# Reading a minibinder's interface with a YwqK family antitoxin

The target is a YwqK family antitoxin from a Pedobacter toxin-antitoxin system, possibly a single domain of the protein.

Target sequence: MNYKSIHHEKIFIRHHPFFVFNLASAQKEKPCGIKDGLQEGTCKQFFANGKLSATANWKKGKKEGIANYYYENGQLKITGNFTKDKRNGEWKYFYENGAIEADEFYVYRDFAELKEGTFKKFFKNRKPEEVCVYVDDKLEGNFTSYFNNGTISQQGAYHNDKQEGNWKSFFESGKPKCESFYVNGNKEGTRICRDETAKIVSEELYKNGVKIK

Starting minibinder: MRDLDKLFDSKTQRFEFVTDEGNELDVIAEKDEDGNIKLAVQVKDKDGNDVPLSEVGSIELTPDGKLIFTKVK

Folding the sequences together gives this model.
Amino acid sequence: MNYKSIHHEKIFIRHHPFFVFNLASAQKEKPCGIKDGLQEGTCKQFFANGKLSATANWKKGKKEGIANYYYENGQLKITGNFTKDKRNGEWKYFYENGAIEADEFYVYRDFAELKEGTFKKFFKNRKPEEVCVYVDDKLEGNFTSYFNNGTISQQGAYHNDKQEGNWKSFFESGKPKCESFYVNGNKEGTRICRDETAKIVSEELYKNGVKIK
Amino acid sequence: MRDLDKLFDSKTQRFEFVTDEGNELDVIAEKDEDGNIKLAVQVKDKDGNDVPLSEVGSIELTPDGKLIFTKVK
């Protein structure tokens, strides 16, 4: 039954405050159930103004399957899949203007969610902000970050969550700034930094993460 | 972790549930200034009549947004 007395308007004062009851919508869809005391089926959440804030699928009190989260303006905010309350597969995050904010990848393994795959962040102007790779919940492989004008800010690689190999940084102009080398997360060899005219402004020598010159 | 914070972006959220007995629960969760969750629950029986929550059971909403319902015997 829809509680449809005239005091049900969204800006009204009621004896039972704050409540817009939408039974007709719930009865029309597969409603969120309580089965053996636990959430089961497709469950909806709403903002105070009555607009949809989330949908998620539940099985035996755990999130299982697709979930969608929304901004108050109705735009999709987050979408992804759960397995037993853990993120599994691709997860997408969006800004209020509909532009992608992040693209993330997870696997469910041994009752844990682990980062597994290429992770991307974006600026509001839709240009990439950061790209990195995870394997078994650890940074592994190429890393690139960007300025919001689309030029590369930093570039290098990780192995087992640690910086490994050649690392470069750049000015917003795209001109080289610093170059360093890493072994197992420690600086090794020569670090060279330049100003925007390409003139060397520092040259440092490292051994086992310690500056020796 | 950011995901749980995004579930409670606003101070007030509303949930709709149906029990095995056909009781419809409308749950309003409001976060206070200290971050505590307060619940207001309205229950309609299968005939659409308002009934007190105490006649059908009790309800708990965990901080991660899970609902636990215990029916009266």
């Amino acid at each position: 039954m829809n509680y449809k007395s005239i005091h049900h308007e969204k800006i009204f004062i009621r004896h039972h405050p704050f409540f817009v009851f939408n039974l007709a919508s719930a009865q029309k869809e597969k409603p969120c159930g309580i089965k053996d005391g636990l959430q089961e089926g497709t469950c909806k959440q709403f903002f105070a103004n009555g607009k949809l804030s989330a949908t998620a699928n539940w099985k035996k009190g755990k999130k299982e399957g697709i979930a969608n989260y929304y901004y108050e303006n109705g735009q999709l905010k987050i979408t992804g899949n759960f397995t037993k309350d853990k993120r599994n597969g691709e997860w997408k995050y969006f800004y209020e203007n509909g532009a992608i904010e992040a693209d993330e990848f997870y696997v469910y393994r041994d009752f844990a969610e682990l980062k597994e795959g290429t992770f991307k962040k974006f600026f509001k102007n839709r240009k990439p902000e950061e790209v990195c790779v995870y394997v078994d919940d650890k940074l592994e492989g190429n890393f690139t970050s960007y300025f919001n004008n689309g030029t590369i800010s930093q570039q290098g690689a990780y192995h087992n969550d640690k910086q490994e190999g050649n690392w470069k940084s750049f000015f917003e102009s795209g001109k080289p700034k610093c170059e360093s080398f890493y072994v197992n997360g420690n600086k090794e060899g020569t670090r060279i930094c330049r100003d925007e005219t390409a003139k060397i402004v520092s040259e440092e020598l490292y051994k086992n993460g310690v500056k020796i010159k | 972790m950011r995901d749980l914070d995004k579930l409670f972006d606003s101070k007030t959220q509303r949930f709709e549930f149906v029990t095995d007995e056909g009781n419809e629960l409308d749950v309003i969760a409001e976060k206070d200034e200290d971050g505590n969750i307060k619940l207001a629950v309205q229950v309609k029986d299968k005939d659409g009549n308002d009934v007190p929550l105490s006649e059908v059971g009790s309800i708990e909403l965990t901080p991660d947004g899970k609902l636990i319902f215990t029916k009266v015997k």

Every structure here is a prediction, and every binding outcome is computed from those structures rather than measured.

## Strand 3 and the N-terminal region

Round 1 tries Q42K + D50A on the binder, and the pair is predicted to be neutral. Neither position, one in strand 3 and one in a loop, holds a steady target contact before or after, although the pose shifts. The starting design remains the reference, the best design so far, on which each round builds.

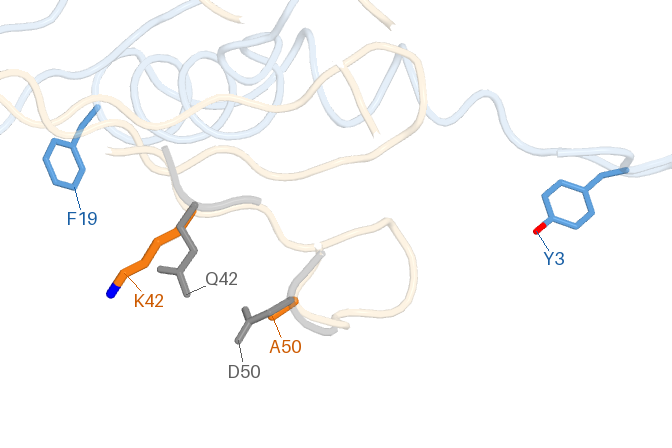
Q42K + D50A with target Y3 and F19, showing old side chains in gray, new ones in orange and target residues in blue. Each close-up shows one of several predicted models, with close polar atoms joined by dashes; the text follows the consensus of the predictions, so the two can differ.

Round 2, D9E + K44P, is predicted to bind far worse and is dropped. Binder D9 forms a salt bridge with target K77, and binder K44 rests against target L23. The variant cannot be placed with confidence. Glutamate keeps the charge, whereas proline removes a backbone NH from strand 3, so K44P is the likelier, though unproven, cause.

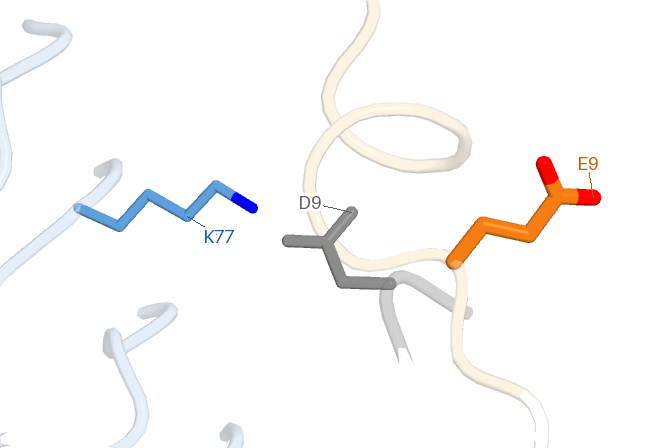
D9E beside target K77, with the variant laid onto the earlier pose.

In round 3, K38Y + D64S is expected to help and becomes the reference. Binder K38 has no steady partner, but the tyrosine lies against target F12, a natural aromatic pairing. Binder S64 only grazes target K63. As the pose shifts, binder I37 gains backbone hydrogen bonds to target K10 and F12, binder I28 meets target F21, and the salt bridge from binder D9 disappears. Strand 3 joining the interface may explain the gain, though neither swap is tested alone.

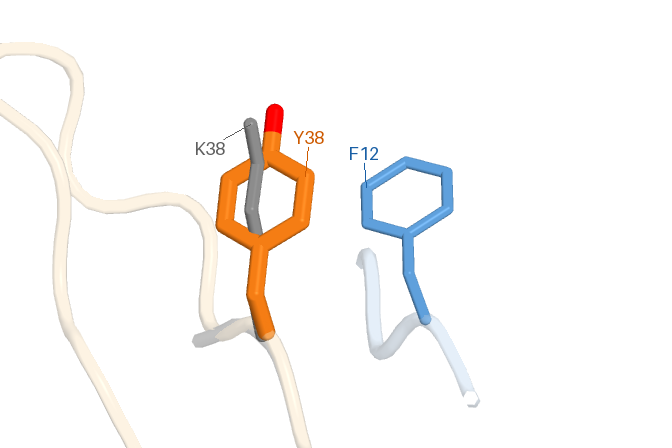
K38Y and target F12, with the old binder laid onto the new pose.

Round 4 introduces Q13S + I68R, which scores far below the reference and yields no reliable pose. Binder Q13, in strand 1, hydrogen-bonds to target Q45 and S53, a reach serine probably cannot match. Binder I68 only brushes target G37, but arginine puts a charge into a hydrophobic position on strand 5. Either change could be responsible, and neither is kept.

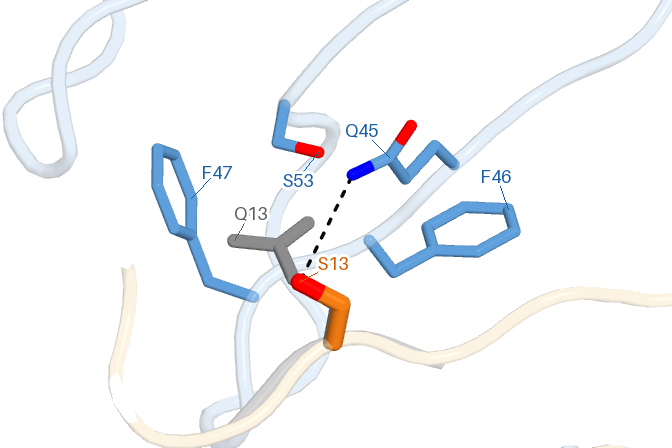
Q13S among target Q45, F46, F47 and S53.

## Hydrophobic positions on the strands

Round 5, I37L + L67V, is predicted to bind better and is carried forward. Binder V67 keeps the leucine's packing against target I34 and Q39 and its backbone hydrogen bond to the latter. However, binder position 37 loses its backbone pairing, and binder Y38 leaves target F12. Valine generally suits β-strands, but the contacts do not explain this gain.

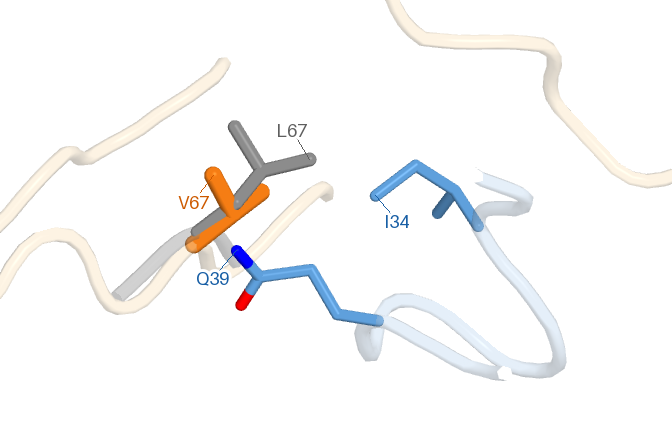
L67V beside target I34 and Q39.

L37Y + A40L, in round 6, is predicted to make no real difference, so the reference stands. The pose shifts, yet binder position 37 has no steady partner as either residue, and position 40 loses only a faint touch on target Y3. The added bulk finds nothing to hold.

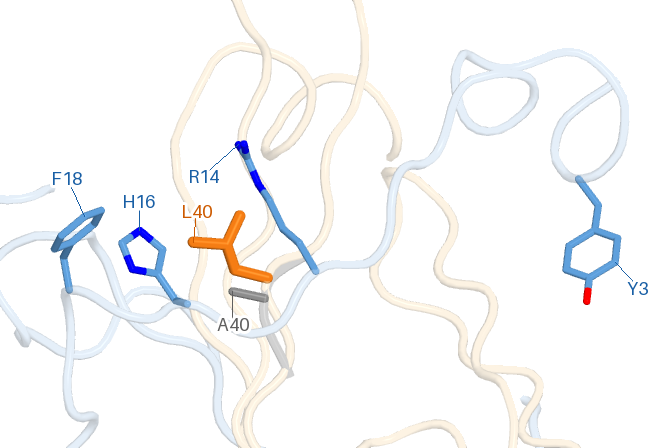
A40L with target Y3, R14, H16 and F18.

Round 7 combines L7S + F15S + N36L and is predicted to be strongly deleterious. Binder L7 packs against target Y69 and binder F15 against target Q45, while binder N36 has no steady contact. Small, polar serines would give up much of that packing surface, which may be why no dependable pose emerges. The set is discarded.

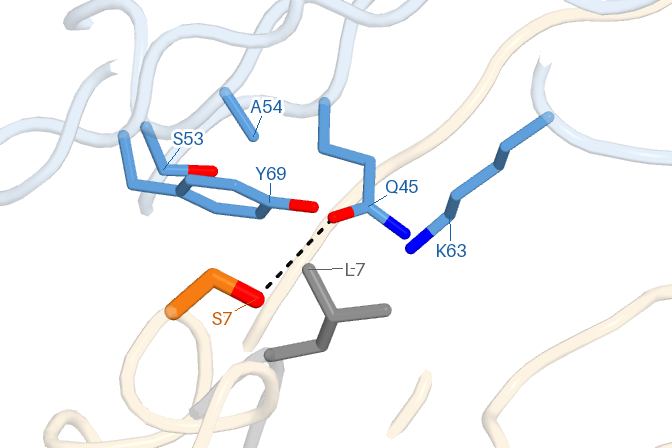
L7S with target Q45, S53, A54, K63 and Y69.

## Where the strands meet the loops

In round 8, R14E + S64A is expected to hurt badly, and the reference is unchanged. Binder R14 pairs with target F46 backbone to backbone, and binder S64 lightly touches target K63. Glutamate could in principle make the same backbone bond, so these contacts do not explain why the pose becomes uncertain. The charge reversal or an altered loop shape might.

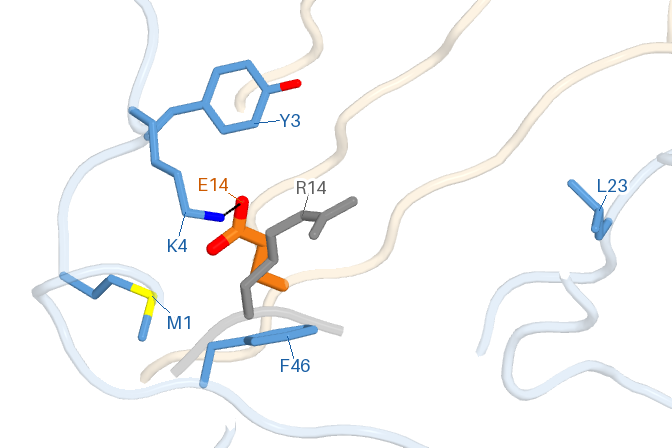
R14E near target Y3, K4, L23 and F46.

Round 9, K11Q + D20E + P63L, is predicted to stabilize the complex greatly and gives the new reference. All are loop positions. Binder Q11 packs against target F47, where lysine had no steady contact. Binder L63 gains a backbone hydrogen bond to target Q45, perhaps because removing proline frees the backbone. Binder E20 keeps the aspartate's contacts with target K35 and D36, including the nearby like charge, but loses its backbone pairing with target I34.

The pose also shifts: binder F8 settles against target F47 and S53, and binder I28 against target F19, while binder F17 leaves target Q39. The credit belongs to the swaps together.

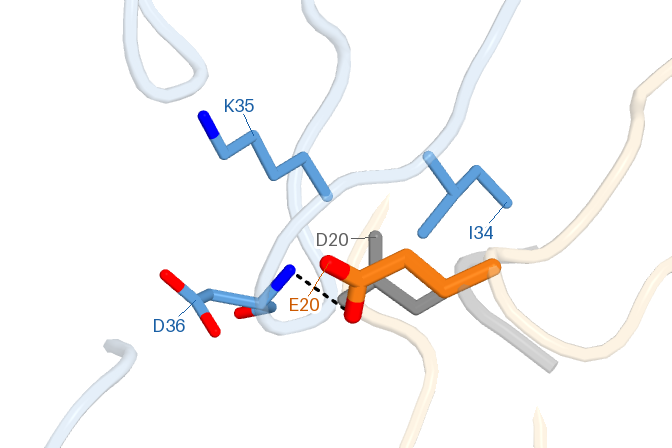
D20E beside target I34, K35 and D36.

## Strand 5 and its partners

Round 10 tests R2E + F69R, which is predicted to bind far worse and is set aside. Binder R2 forms a salt bridge with target E101 while lying near the like charge of target K77. Binder F69 covers target I34 and G37 and pairs with the backbone of the latter. No trustworthy pose remains. Charged arginine seems a poor substitute on that nonpolar patch, though this round cannot separate the swaps.

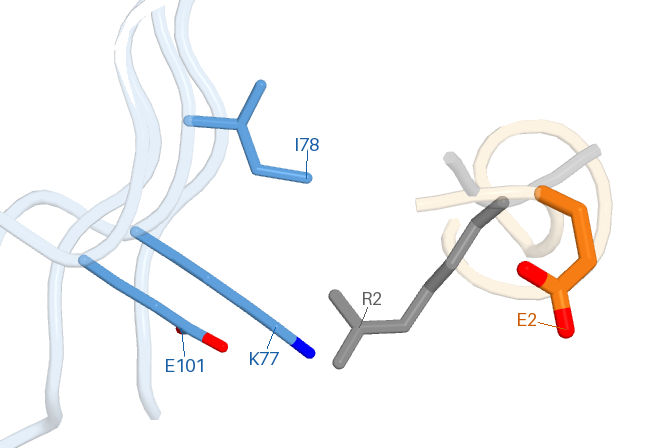
R2E with target K77, I78 and E101.

Round 11, L37Y + I68L, is predicted to destabilize the complex severely and is not kept. In the current reference, binder L37 pairs with the backbone of target K10 and F12 and packs against target I11. The tyrosine does none of this. Binder I68 rests on target Y3 and I6, whereas leucine merely skims target G37 and L38. Binder Q11, K31 and N36 also lose contacts.

L37Y was part of a neutral pair in round 6, when that position had nothing to lose. The difference may reflect its new role, the accompanying I68L, or both.

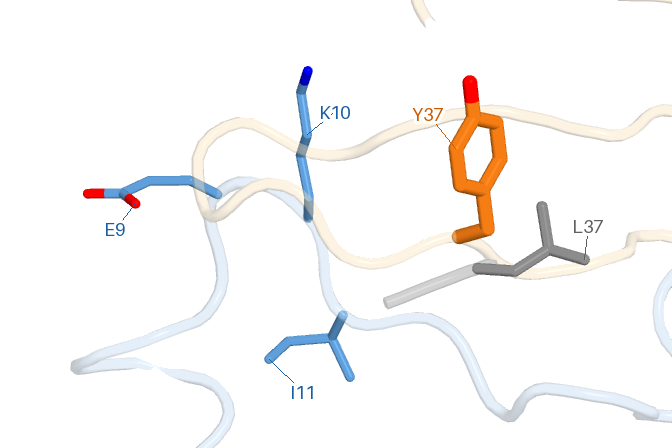
L37Y with target E9, K10 and I11.

F15N + V67I, in round 12, scores far below the reference and is dropped, with no convincing pose. Binder F15 lies against target Q45, and binder V67 both packs and hydrogen-bonds with target Q39. As in round 7, a small polar residue replaces the ring, suggesting that its surface matters. Isoleucine adds only a methylene group, but may contribute too.

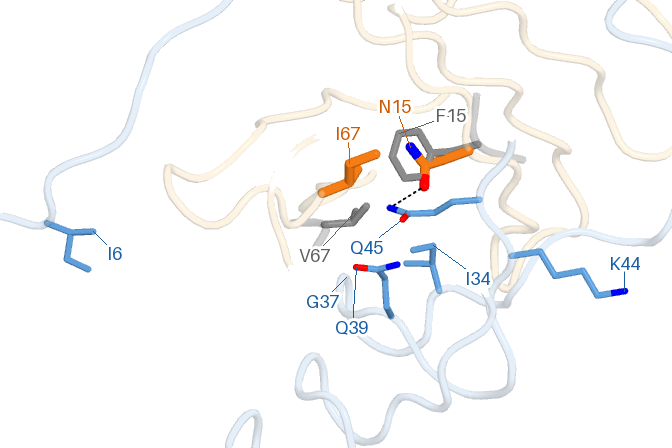
V67I + F15N with target I34, G37, Q39, K44 and Q45.

Round 13 makes E60M + V67I + F69Q, also expected to hurt greatly and also discarded. Binder E60, in strand 4, hydrogen-bonds to target S5 and packs against target I11; methionine lacks its carboxylate. Glutamine removes the ring that covers target I34 and G37, and position 67 again grows beside target Q39. The pose is uncertain, and with both V67I and the loss of binder F69 recurring in poor variants, no single cause stands out.

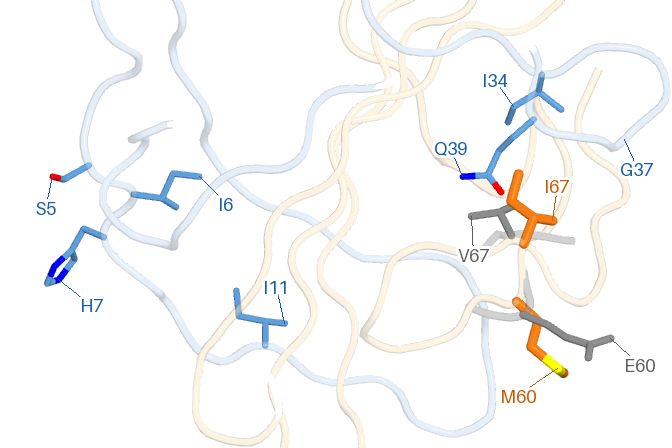
V67I + E60M with target S5, I6, I11, I34 and Q39.

In round 14, K66E + T70P is predicted to be highly deleterious, leaving the reference in place. Binder K66 packs against target I6 and W58, hydrogen-bonds to the backbone of target G61 and forms a salt bridge with target D85. Binder T70 rests on target Y3. Glutamate would face a like charge and proline could distort strand 5, and either might explain the lack of a credible pose.

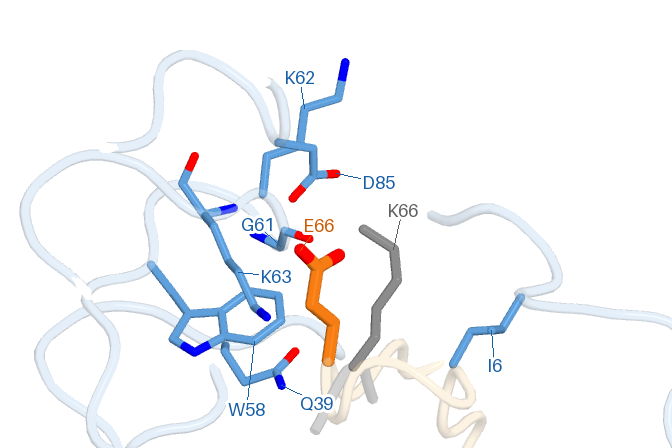
K66E with target I6, W58, G61 and D85, the variant laid onto the earlier pose.

Round 15, Q42W + L63N + K66R, is predicted to bind worse and is not adopted. Binder W42 packs against target H16 and hydrogen-bonds to its backbone, where glutamine only grazed target F21. But binder N63 loses the backbone bond to target Q45, and of the lysine's contacts, binder R66 keeps only target W58. Elsewhere, binder F17 regains target Q39 and binder I28 leaves target F19. The losses seem to outweigh the gains, and positive charge alone appears insufficient at position 66.

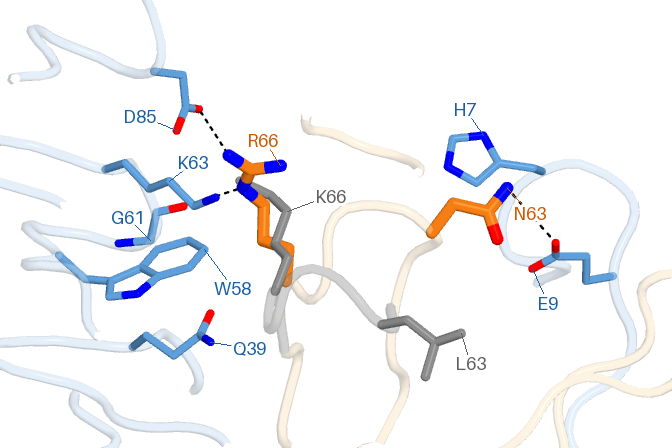
K66R + L63N with target Q39, W58, G61, K63 and D85.

## The binder's N-terminus

Round 16, M1Y + R2E, scores about level with the reference, which stays. Binder M1 hardly reaches the target, whereas tyrosine packs against target Y93, E101, A102 and E104 and hydrogen-bonds to target E101. Binder position 2 trades its salt bridge with target E101 for one with target K77. Binder L4 and R14 gain packing too, yet the extra contacts bring no predicted benefit. Since R2E is tolerated here, F69R becomes the stronger suspect in round 10.

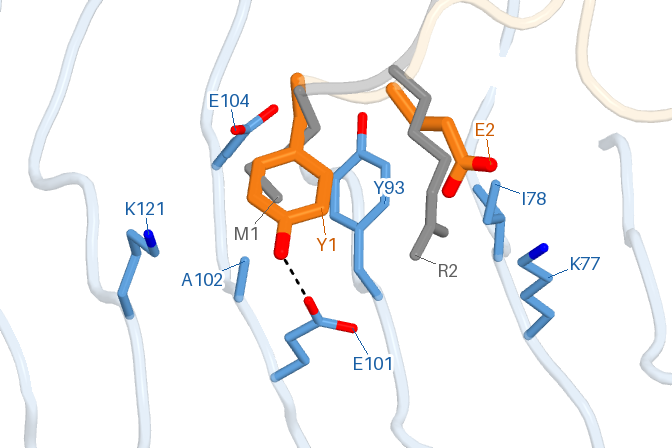
M1Y + R2E with target K77, Y93, E101, A102 and E104.

## What the predictions favor

The best design overall comes from round 9. It carries K11Q + D20E + I37L + K38Y + P63L + D64S + L67V and is predicted to bind far better than the start, with a confidently modelled interface.

Final minibinder: MRDLDKLFDSQTQRFEFVTEEGNELDVIAEKDEDGNLYLAVQVKDKDGNDVPLSEVGSIELTLSGKVIFTKVK

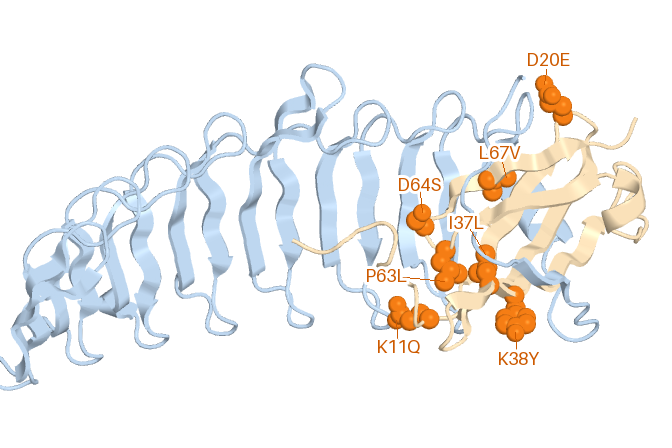
The whole final complex, with the target pale blue, the binder pale orange and side chains that differ from the start as orange spheres.

The predictions favor backbone pairing along several binder strands: R14, E16 and V18 with target F46, C32 and I34; L37 and L39 with target K10, F12 and R14; and F69 with target G37.

Because swaps came in groups, side-chain preferences are inferences. The models favor hydrophobic residues at binder L7 and F8 against target Y69, and rings at binder F15, Y38 and F69 against target Q45, F12 and I34, respectively. Aliphatic residues suit binder L37, V67 and I68, where even similar replacements appear in poor variants. Among polar contacts, the predictions favor binder Q13 reaching target Q45 and S53, binder E60 reaching target S5, and lysine specifically at binder position 66, between target W58, G61 and D85.

They argue against prolines in the strands or at binder position 63, polar replacements for binder F15 or F69, and charge reversal at binder R14 or K66. Adding contacts at the N-terminus brings no predicted gain in the variant tested.